Researcher: The target is a DUF4116 domain-containing protein from Clostridioides, possibly just one domain of it.

Target: MKYIKDQTEEMCLESIKQNPFTIYYVNEQLDEICREALRQNKNTIEYIKDKEKYLEEFDIKYLKKQGKVREVIAIKENEEWLFTVGCQFKMTKEKFIYRIHTDNGGFNLSLGINVHRKVYLNFLEQFD

Starting nanobody: QVQLQESGGGSVQAGGSLTLSCAASGYTSNIYAMGWFRQAPGKENEGVAAIKTIGGSTTYADSVKGRFTISRDNAKDTVYLRMNSLKPEDTAIYYCASAEFSFSSSYEADYWGQGTQVTVSS

Predicted starting complex, target first:
């Protein structure tokens, strides 16, 4: 699949059946190919170019990158919302809140406060 | 089914450098990402750096950006963390960790190494 310049839809679907994250190597991410990857694993949204098209359909919550605000992907697994931000992979809501408020969470905490904390907390309100 | 073995930890003066390595064995074809987490005394485990097996994209904690570099040797299933300009606040146990493509749990990673101590003295 990797480095194939003439990809067919059949080749892409077969590759995705074996490993849905190979969607990254698909040259033209047709709707059926994206949906098959997401059906197998919602975390494949990370490699889908037109993410916003599938968010509502697959119940994925997404905070777009905005200057110093990092992208956040939220996916519900086993009755629990899990948040991925940079190298903080699949955090619980509680852990994400902890990271926002500490100097070790991968956020800029000059003066002891994350200057973009409000944006993340506002996003988190929807996950009661 | 994946085993992770760290090496390269030790003691160094502030401003110094260390390189950690982590070799993966077992069913390594299922590895989605490998990375480093660290835990300082009295603190929660935090992600330091990660690299993805597909696409090779890297991410870093803000506290280490510009000082630490993660890389991967695809042929050997080994990741490295080159740590430069080390500070006393980098003192922690560093854990290699990996995540599989087919996630069955809601944890940060699926497999963990035993950890290696990094101590930075002033």
């Amino acid at each position: 699949m990797k480095y194939i310049k003439d990809q067919t839809e059949e080749m892409c679907l077969e590759s995705i059946k074996q490993n849905p994250f190979t969607i990254y190597y698909v040259n033209e991410q047709l709707d059926e190919i994206c949906r098959e990857a997401l059906r197998q694993n919602k975390n494949t949204i990370e490699y889908i170019k037109d993410k916003e098209k599938y968010l509502e359909e697959f119940d994925i919550k997404y905070l777009k990158k905005q200057g110093k605000v990092r992208e956040v992907i939220a996916i519900k697994e086993n009755e629990e919302w899990l948040f991925t931000v940079g190298c903080q992979f699949k955090m619980t809501k509680e852990k994400f809140i902890y990271r926002i408020h500490t100097d070790n969470g991968g956020f800029n905490l000059s003066l002891g406060i994350n200057v973009h904390r409000k944006v993340y907390l506002n996003f988190l309100e929807q996950f009661d | 089914q994946v085993q992770l073995q760290e090496s390269g930890g030790g003691s160094v003066q502030a401003g110094g450098s260390l390189t950690l390595s982590c070799a993966a064995s077992g069913y390594t074809s299922n590895i989605y990402a490998m990375g480093w987490f660290r835990q300082a005394p009295g603190k929660e485990n935090e992600g330091v750096a990660a690299i993805k097996t597909i696409g090779g994209s890297t991410t870093y904690a803000d506290s280490v950006k510009g000082r630490f570099t993660i890389s991967r040797d695809n042929a050997k299933d080994t990741v490295y963390l080159r740590m430069n300009s080390l500070k006393p606040e980098d003192t922690a146990i560093y854990y290699c960790a990996s995540a599989e493509f087919s996630f069955s749990s809601s944890y940060e990673a699926d497999y963990w190494g035993q950890g290696t101590q990094v101590t930075v003295s002033s």

Numbering is sequential along each chain, with no antibody scheme. What is the site like?

Modeller: It spans helices, strands and loops. The target offers an aromatic patch of Phe21, Tyr24, Tyr25 and Tyr47, a loop bearing Cys87, Phe89 and Lys90, and charged residues such as Glu46 and Lys95. All structures and outcomes here are computed, not measured.

Researcher: The first step pairs Ile54His in CDR2 with Phe103Val in CDR3. Ile54 lies against the target's Phe21, Tyr24 and Tyr25, and Phe103 against its Phe89 and Lys90. What outcome is expected?

Modeller: Probably diminished binding, with no reliable pose. One hydrophobic contact turns polar and another shrinks, so either mutation could be responsible.

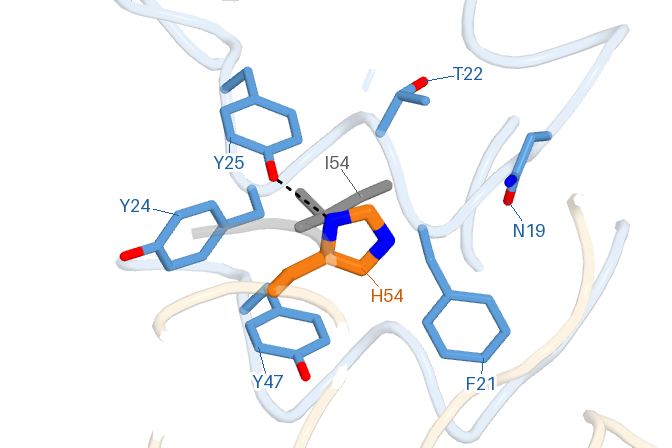
Ile54His near the target's Phe21, Tyr24 and Tyr25, with the old side chain gray, the new one orange and target residues blue. Dashes in these pictures mark polar contacts in a single prediction; some don't hold up in repeat predictions, and the text doesn't count them.

Researcher: Glu108 in CDR3 forms a salt bridge with the target's Lys95. Is Glu108Tyr tolerated?

Modeller: No, predicted affinity falls, and the nanobody's placement becomes uncertain. The bridge cannot survive, but the trouble may instead be fitting a bulky ring here.

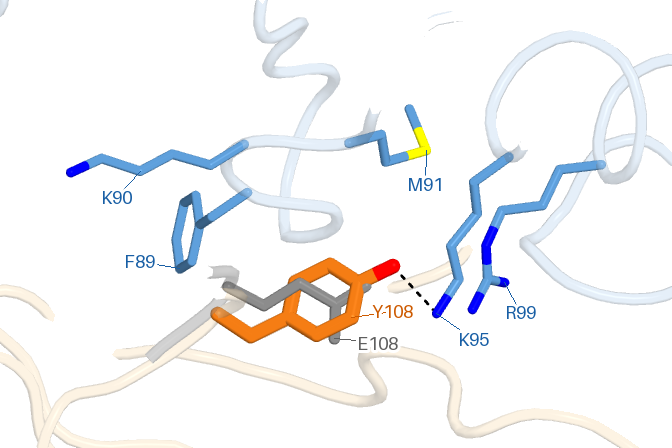
Glu108Tyr with the target's Phe89, Lys90, Lys95 and Arg99.

Researcher: Neighbouring Tyr107 only grazes the target's Lys90. Tyr107His: keep or toss?

Modeller: Either. Predicted binding is about the same, so the incumbent, our best design so far, stays. His107 brushes the target's Lys95, and binder Glu108 gains a salt bridge to Arg99. In this pose, position 107 seems to contribute little.

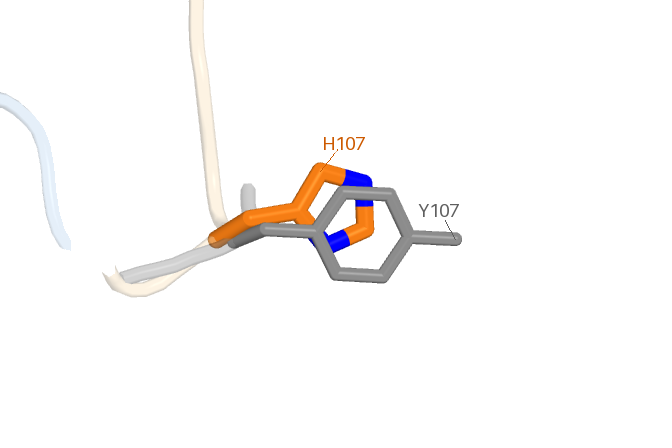
Tyr107His, with the old binder laid onto the new pose and no target residue close enough to draw.

Researcher: Tyr32 in CDR1 hydrogen-bonds to the target's Glu46 and contacts its Tyr47 and Phe89. Phe101 in CDR3 rests on target Phe21. What should Tyr32Ser with Phe101His do?

Modeller: Probably weaken binding greatly. No dependable pose emerges. Serine lacks tyrosine's reach and histidine is more polar than phenylalanine, so both may give up hydrophobic contact.

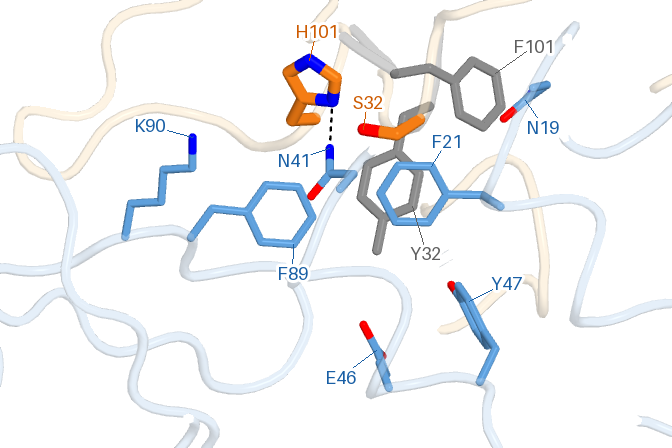
Phe101His and Tyr32Ser with the target's Phe21, Glu46, Tyr47 and Phe89.

Researcher: Gly55 in CDR2 skims the target's Tyr24 and Tyr25, while Ser104 in CDR3 has no stable contact. Does affinity survive Gly55Met with Ser104Gln?

Modeller: No, the predicted loss is large, and the complex is uncertain. Methionine may crowd the tyrosines, though the glutamine could also matter.

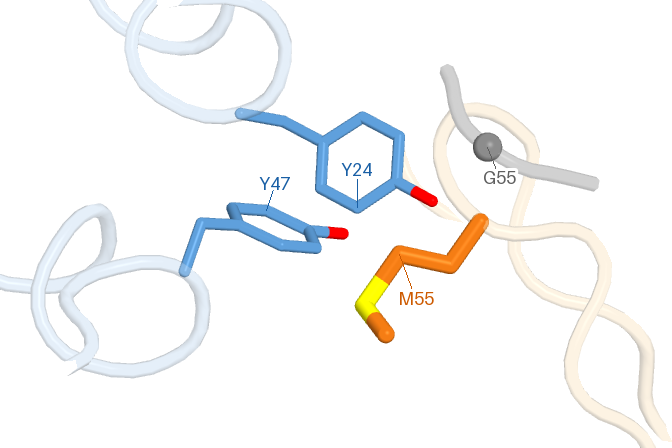
Gly55Met beside the target's Tyr24 and Tyr47.

Researcher: Ile54Trp with Glu108Ile changes the residue on the target's aromatic patch and the partner of its Lys95. Keep or toss?

Modeller: Toss; predicted binding worsens, without a trustworthy pose. Tryptophan may be too big for the patch, and isoleucine puts a branched hydrophobe near positive charges. Their effects can't be separated.

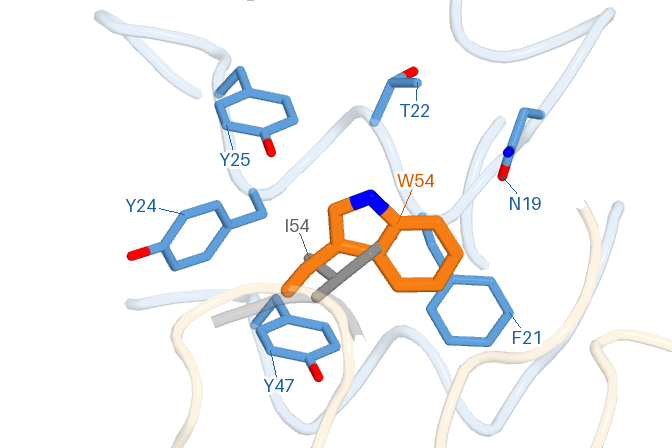
Ile54Trp among the target's Phe21, Tyr24, Tyr25 and Tyr47.

Researcher: Ala50 in CDR2 touches the target's Cys87. What is expected of Ala50Lys?

Modeller: Probably unchanged binding, so the incumbent stands. Lys50 hydrogen-bonds to the target's Gly86 backbone and lies along its Phe89. The pose shifts, with that ring gaining binder Phe37, Ala99 and Ala109 but losing Tyr32. The gains may simply offset the cost of accommodating lysine.

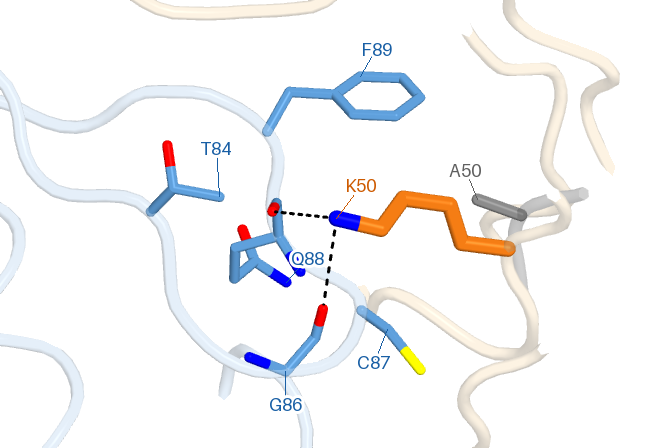
Ala50Lys by the target's Gly86, Cys87 and Phe89.

Researcher: Is Ile54Lys with Ser105Asp tolerated? Ile54 sits on the aromatic patch, and Ser105 in CDR3 hardly reaches the target's Lys90.

Modeller: No, predicted affinity drops sharply, and no convincing pose remains. Burying a charge among aromatic rings is a plausible cost, but the aspartate may share the blame.

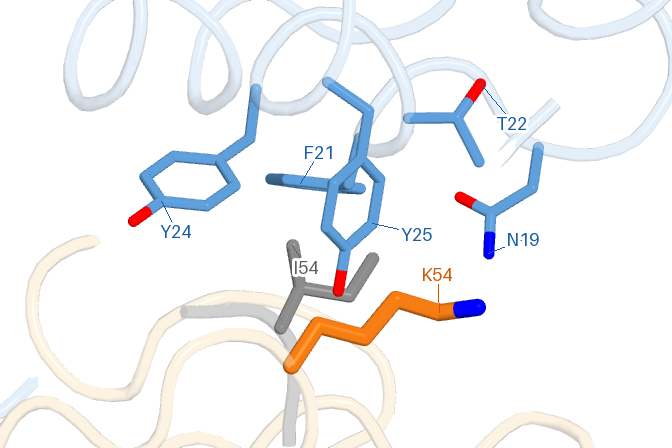
Ile54Lys laid onto the earlier design's pose, near the target's Phe21, Tyr24 and Tyr25.

Researcher: Ser105Phe alone, at that same light contact with the target's Lys90: keep or toss?

Modeller: Toss; binding is predicted to worsen, and the pose is unreliable. So faint a contact explains little, although a large ring might disturb CDR3's shape.

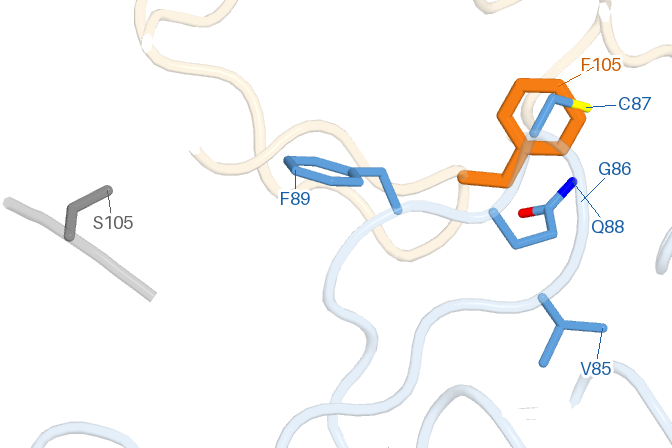
Ser105Phe laid onto the earlier design's pose, near the target's Cys87, Gln88 and Phe89.

Researcher: What about Phe101Ile with Glu108Gly? The old residues touch the target's Phe21 and Lys95, respectively.

Modeller: Probably improved binding, making this the incumbent. The pose shifts. Ile101 packs against the target's Asn19, Pro20 and Phe21, and its backbone hydrogen-bonds to Asn41. Gly108 only brushes target Phe89 and Lys90.

Binder Glu46 gains a salt bridge to Arg99, and binder Phe37 and Ala50 reach Phe89, while Tyr32 loses that ring and its bond to the target's Glu46. A compact hydrophobe and a flexible glycine may let CDR3 settle better, though neither can be credited alone. The Lys95 bridge is evidently dispensable here.

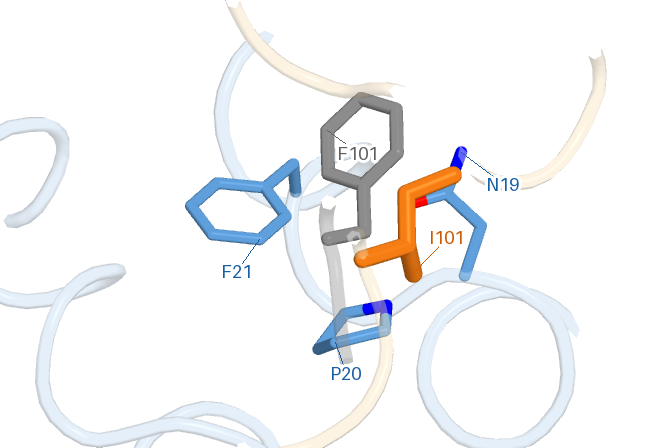
Phe101Ile against the target's Asn19, Pro20 and Phe21.

Researcher: Ile54 now contacts the target's Phe21, Thr22, Tyr24 and Tyr25, with a backbone hydrogen bond to Tyr47. Glu100 in CDR3 grazes target Asn41. Is Ile54Val with Glu100Thr tolerated?

Modeller: Yes, and predicted affinity even improves, so both carry forward. Val54 keeps those contacts except Thr22, and Thr100 still just grazes Asn41. Binder Ala33 gains Phe89, Ala50 gains Cys87 and Asp110 forms a salt bridge to Lys90, while binder Glu44 loses target Tyr98. Valine plausibly preserves the hydrophobic fit with less bulk, but threonine's share is unknown.

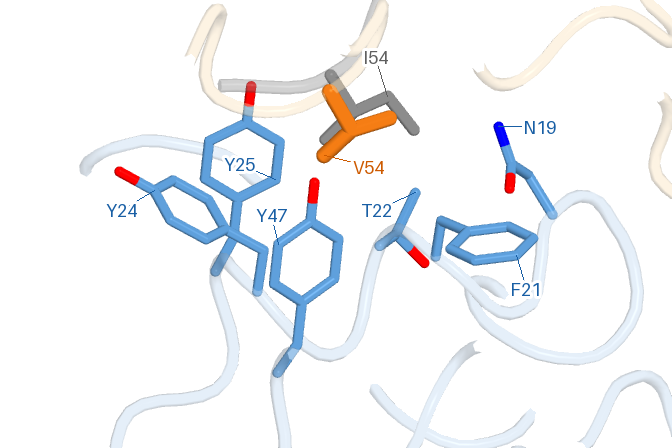
Ile54Val with the target's Phe21, Tyr24, Tyr25 and Tyr47.

Researcher: In this incumbent, Tyr107 hydrogen-bonds to the target's Glu80 and packs against Glu80, Leu82 and Thr92. Gly108 shares a backbone hydrogen bond with target Lys90. Tyr107Leu with Gly108Leu: keep or toss?

Modeller: Toss; predicted binding is far worse. Leu107 merely skims the target's Glu77, and Leu108 its Phe89 and Lys90. Binder Ala33, Asn45 and Ala50 lose their contacts with Phe89, Lys95 and Cys87, respectively. Leucine cannot replace tyrosine's hydroxyl, and bulk at 108 may obstruct the backbone's approach.

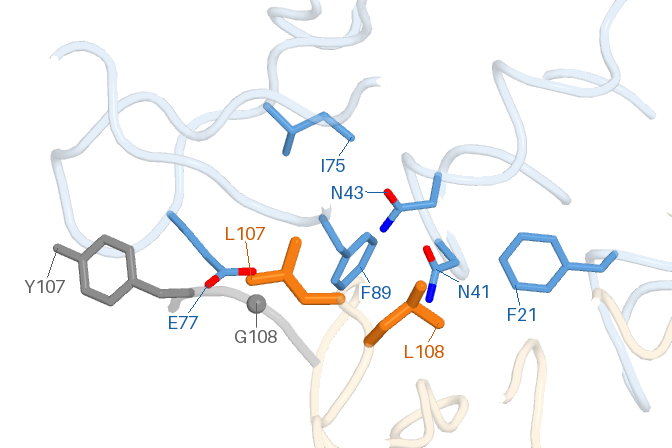
Tyr107Leu and Gly108Leu, with the old binder laid onto the new pose, near the target's Glu77 and Phe89.

Researcher: What is expected of Gly55Leu with Tyr107Asn? Gly55 lightly touches the target's Tyr24 and Tyr25, and Tyr107 holds its Glu80, Leu82 and Thr92.

Modeller: Probably much weaker binding, with no credible pose. Asparagine may be too short to replace the tyrosine, and leucine, like methionine, may overfill position 55.

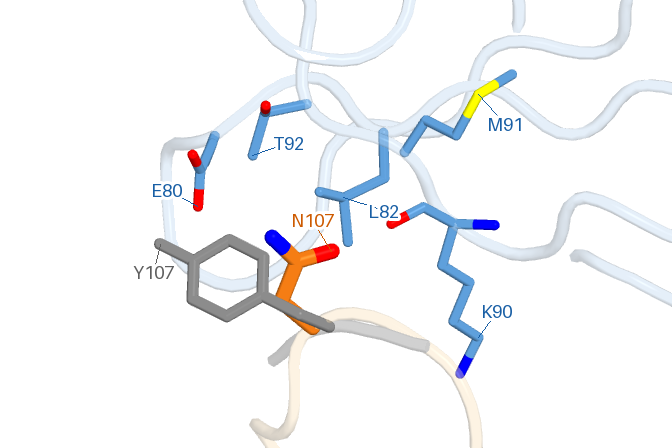
Tyr107Asn with the target's Glu80, Leu82 and Thr92.

Researcher: Tyr32 now lies against the target's Phe21 and Asn43, hydrogen-bonding to the latter. Ile101 meets target Asn19, Pro20, Phe21 and Asn41. Is Tyr32Val with Ile101Phe tolerated?

Modeller: No, a large affinity loss is predicted, and placement is uncertain. Valine loses the ring and hydroxyl, and phenylalanine, although the original residue, may not suit the shifted pose.

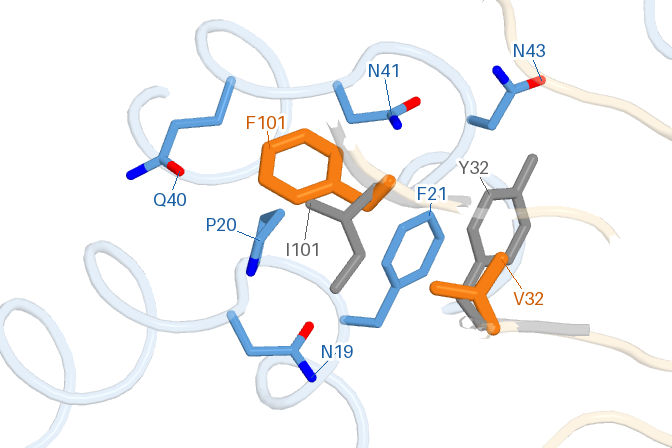
Ile101Phe and Tyr32Val near the target's Pro20, Phe21, Asn41 and Asn43.

Researcher: Gly55Ser, at the glancing contact with the target's Tyr24 and Tyr25: keep or toss?

Modeller: Keep; predicted binding improves, giving a new incumbent. Ser55 packs against the target's Tyr24 and Tyr47 and hydrogen-bonds to Tyr47, while binder Val54's backbone bond moves from Tyr47 to Tyr25. Serine seems small enough to fit while adding a polar contact.

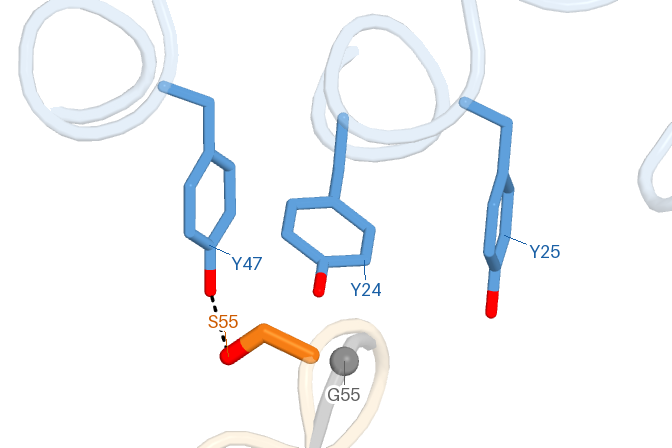
Gly55Ser among the target's Tyr24, Tyr25 and Tyr47.

Researcher: Which design is best overall?

Modeller: This one, carrying Ile54Val, Gly55Ser, Glu100Thr, Phe101Ile and Glu108Gly. Its interface is confidently modelled, and its predicted binding is far better than the starting nanobody's.

Final nanobody: QVQLQESGGGSVQAGGSLTLSCAASGYTSNIYAMGWFRQAPGKENEGVAAIKTVSGSTTYADSVKGRFTISRDNAKDTVYLRMNSLKPEDTAIYYCASATISFSSSYGADYWGQGTQVTVSS

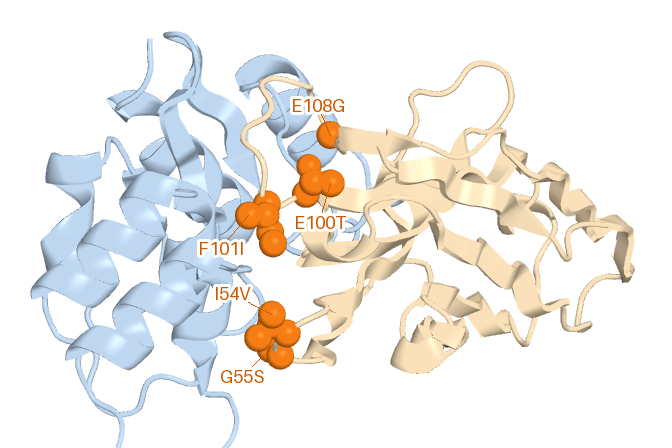
The final complex, with the target pale blue, the binder pale orange and side chains that differ from the start as orange spheres.

Researcher: So what does this target want from a binder?

Modeller: Around its aromatic patch, the predictions favor compact hydrophobes at binder positions 54 and 101, serine at 55 and tyrosine at 32. They favor tyrosine at 107, against the target's Glu80, Leu82 and Thr92, with glycine at 108. Binder Ala33 and Ala50 cover target Phe89, while binder Glu46, Lys52 and Asp62 form salt bridges with the target's Arg99, Glu46 and Arg70, respectively, although those three binder residues go untested.

The predictions disfavor large or charged residues at 54, bulky hydrophobes at 55, 105 and 108, and shortening Tyr32 or, in the final pose, Tyr107. Most of that evidence comes from paired mutations; only the gain from Gly55Ser and the losses from Ser105Phe and Glu108Tyr trace to a single change.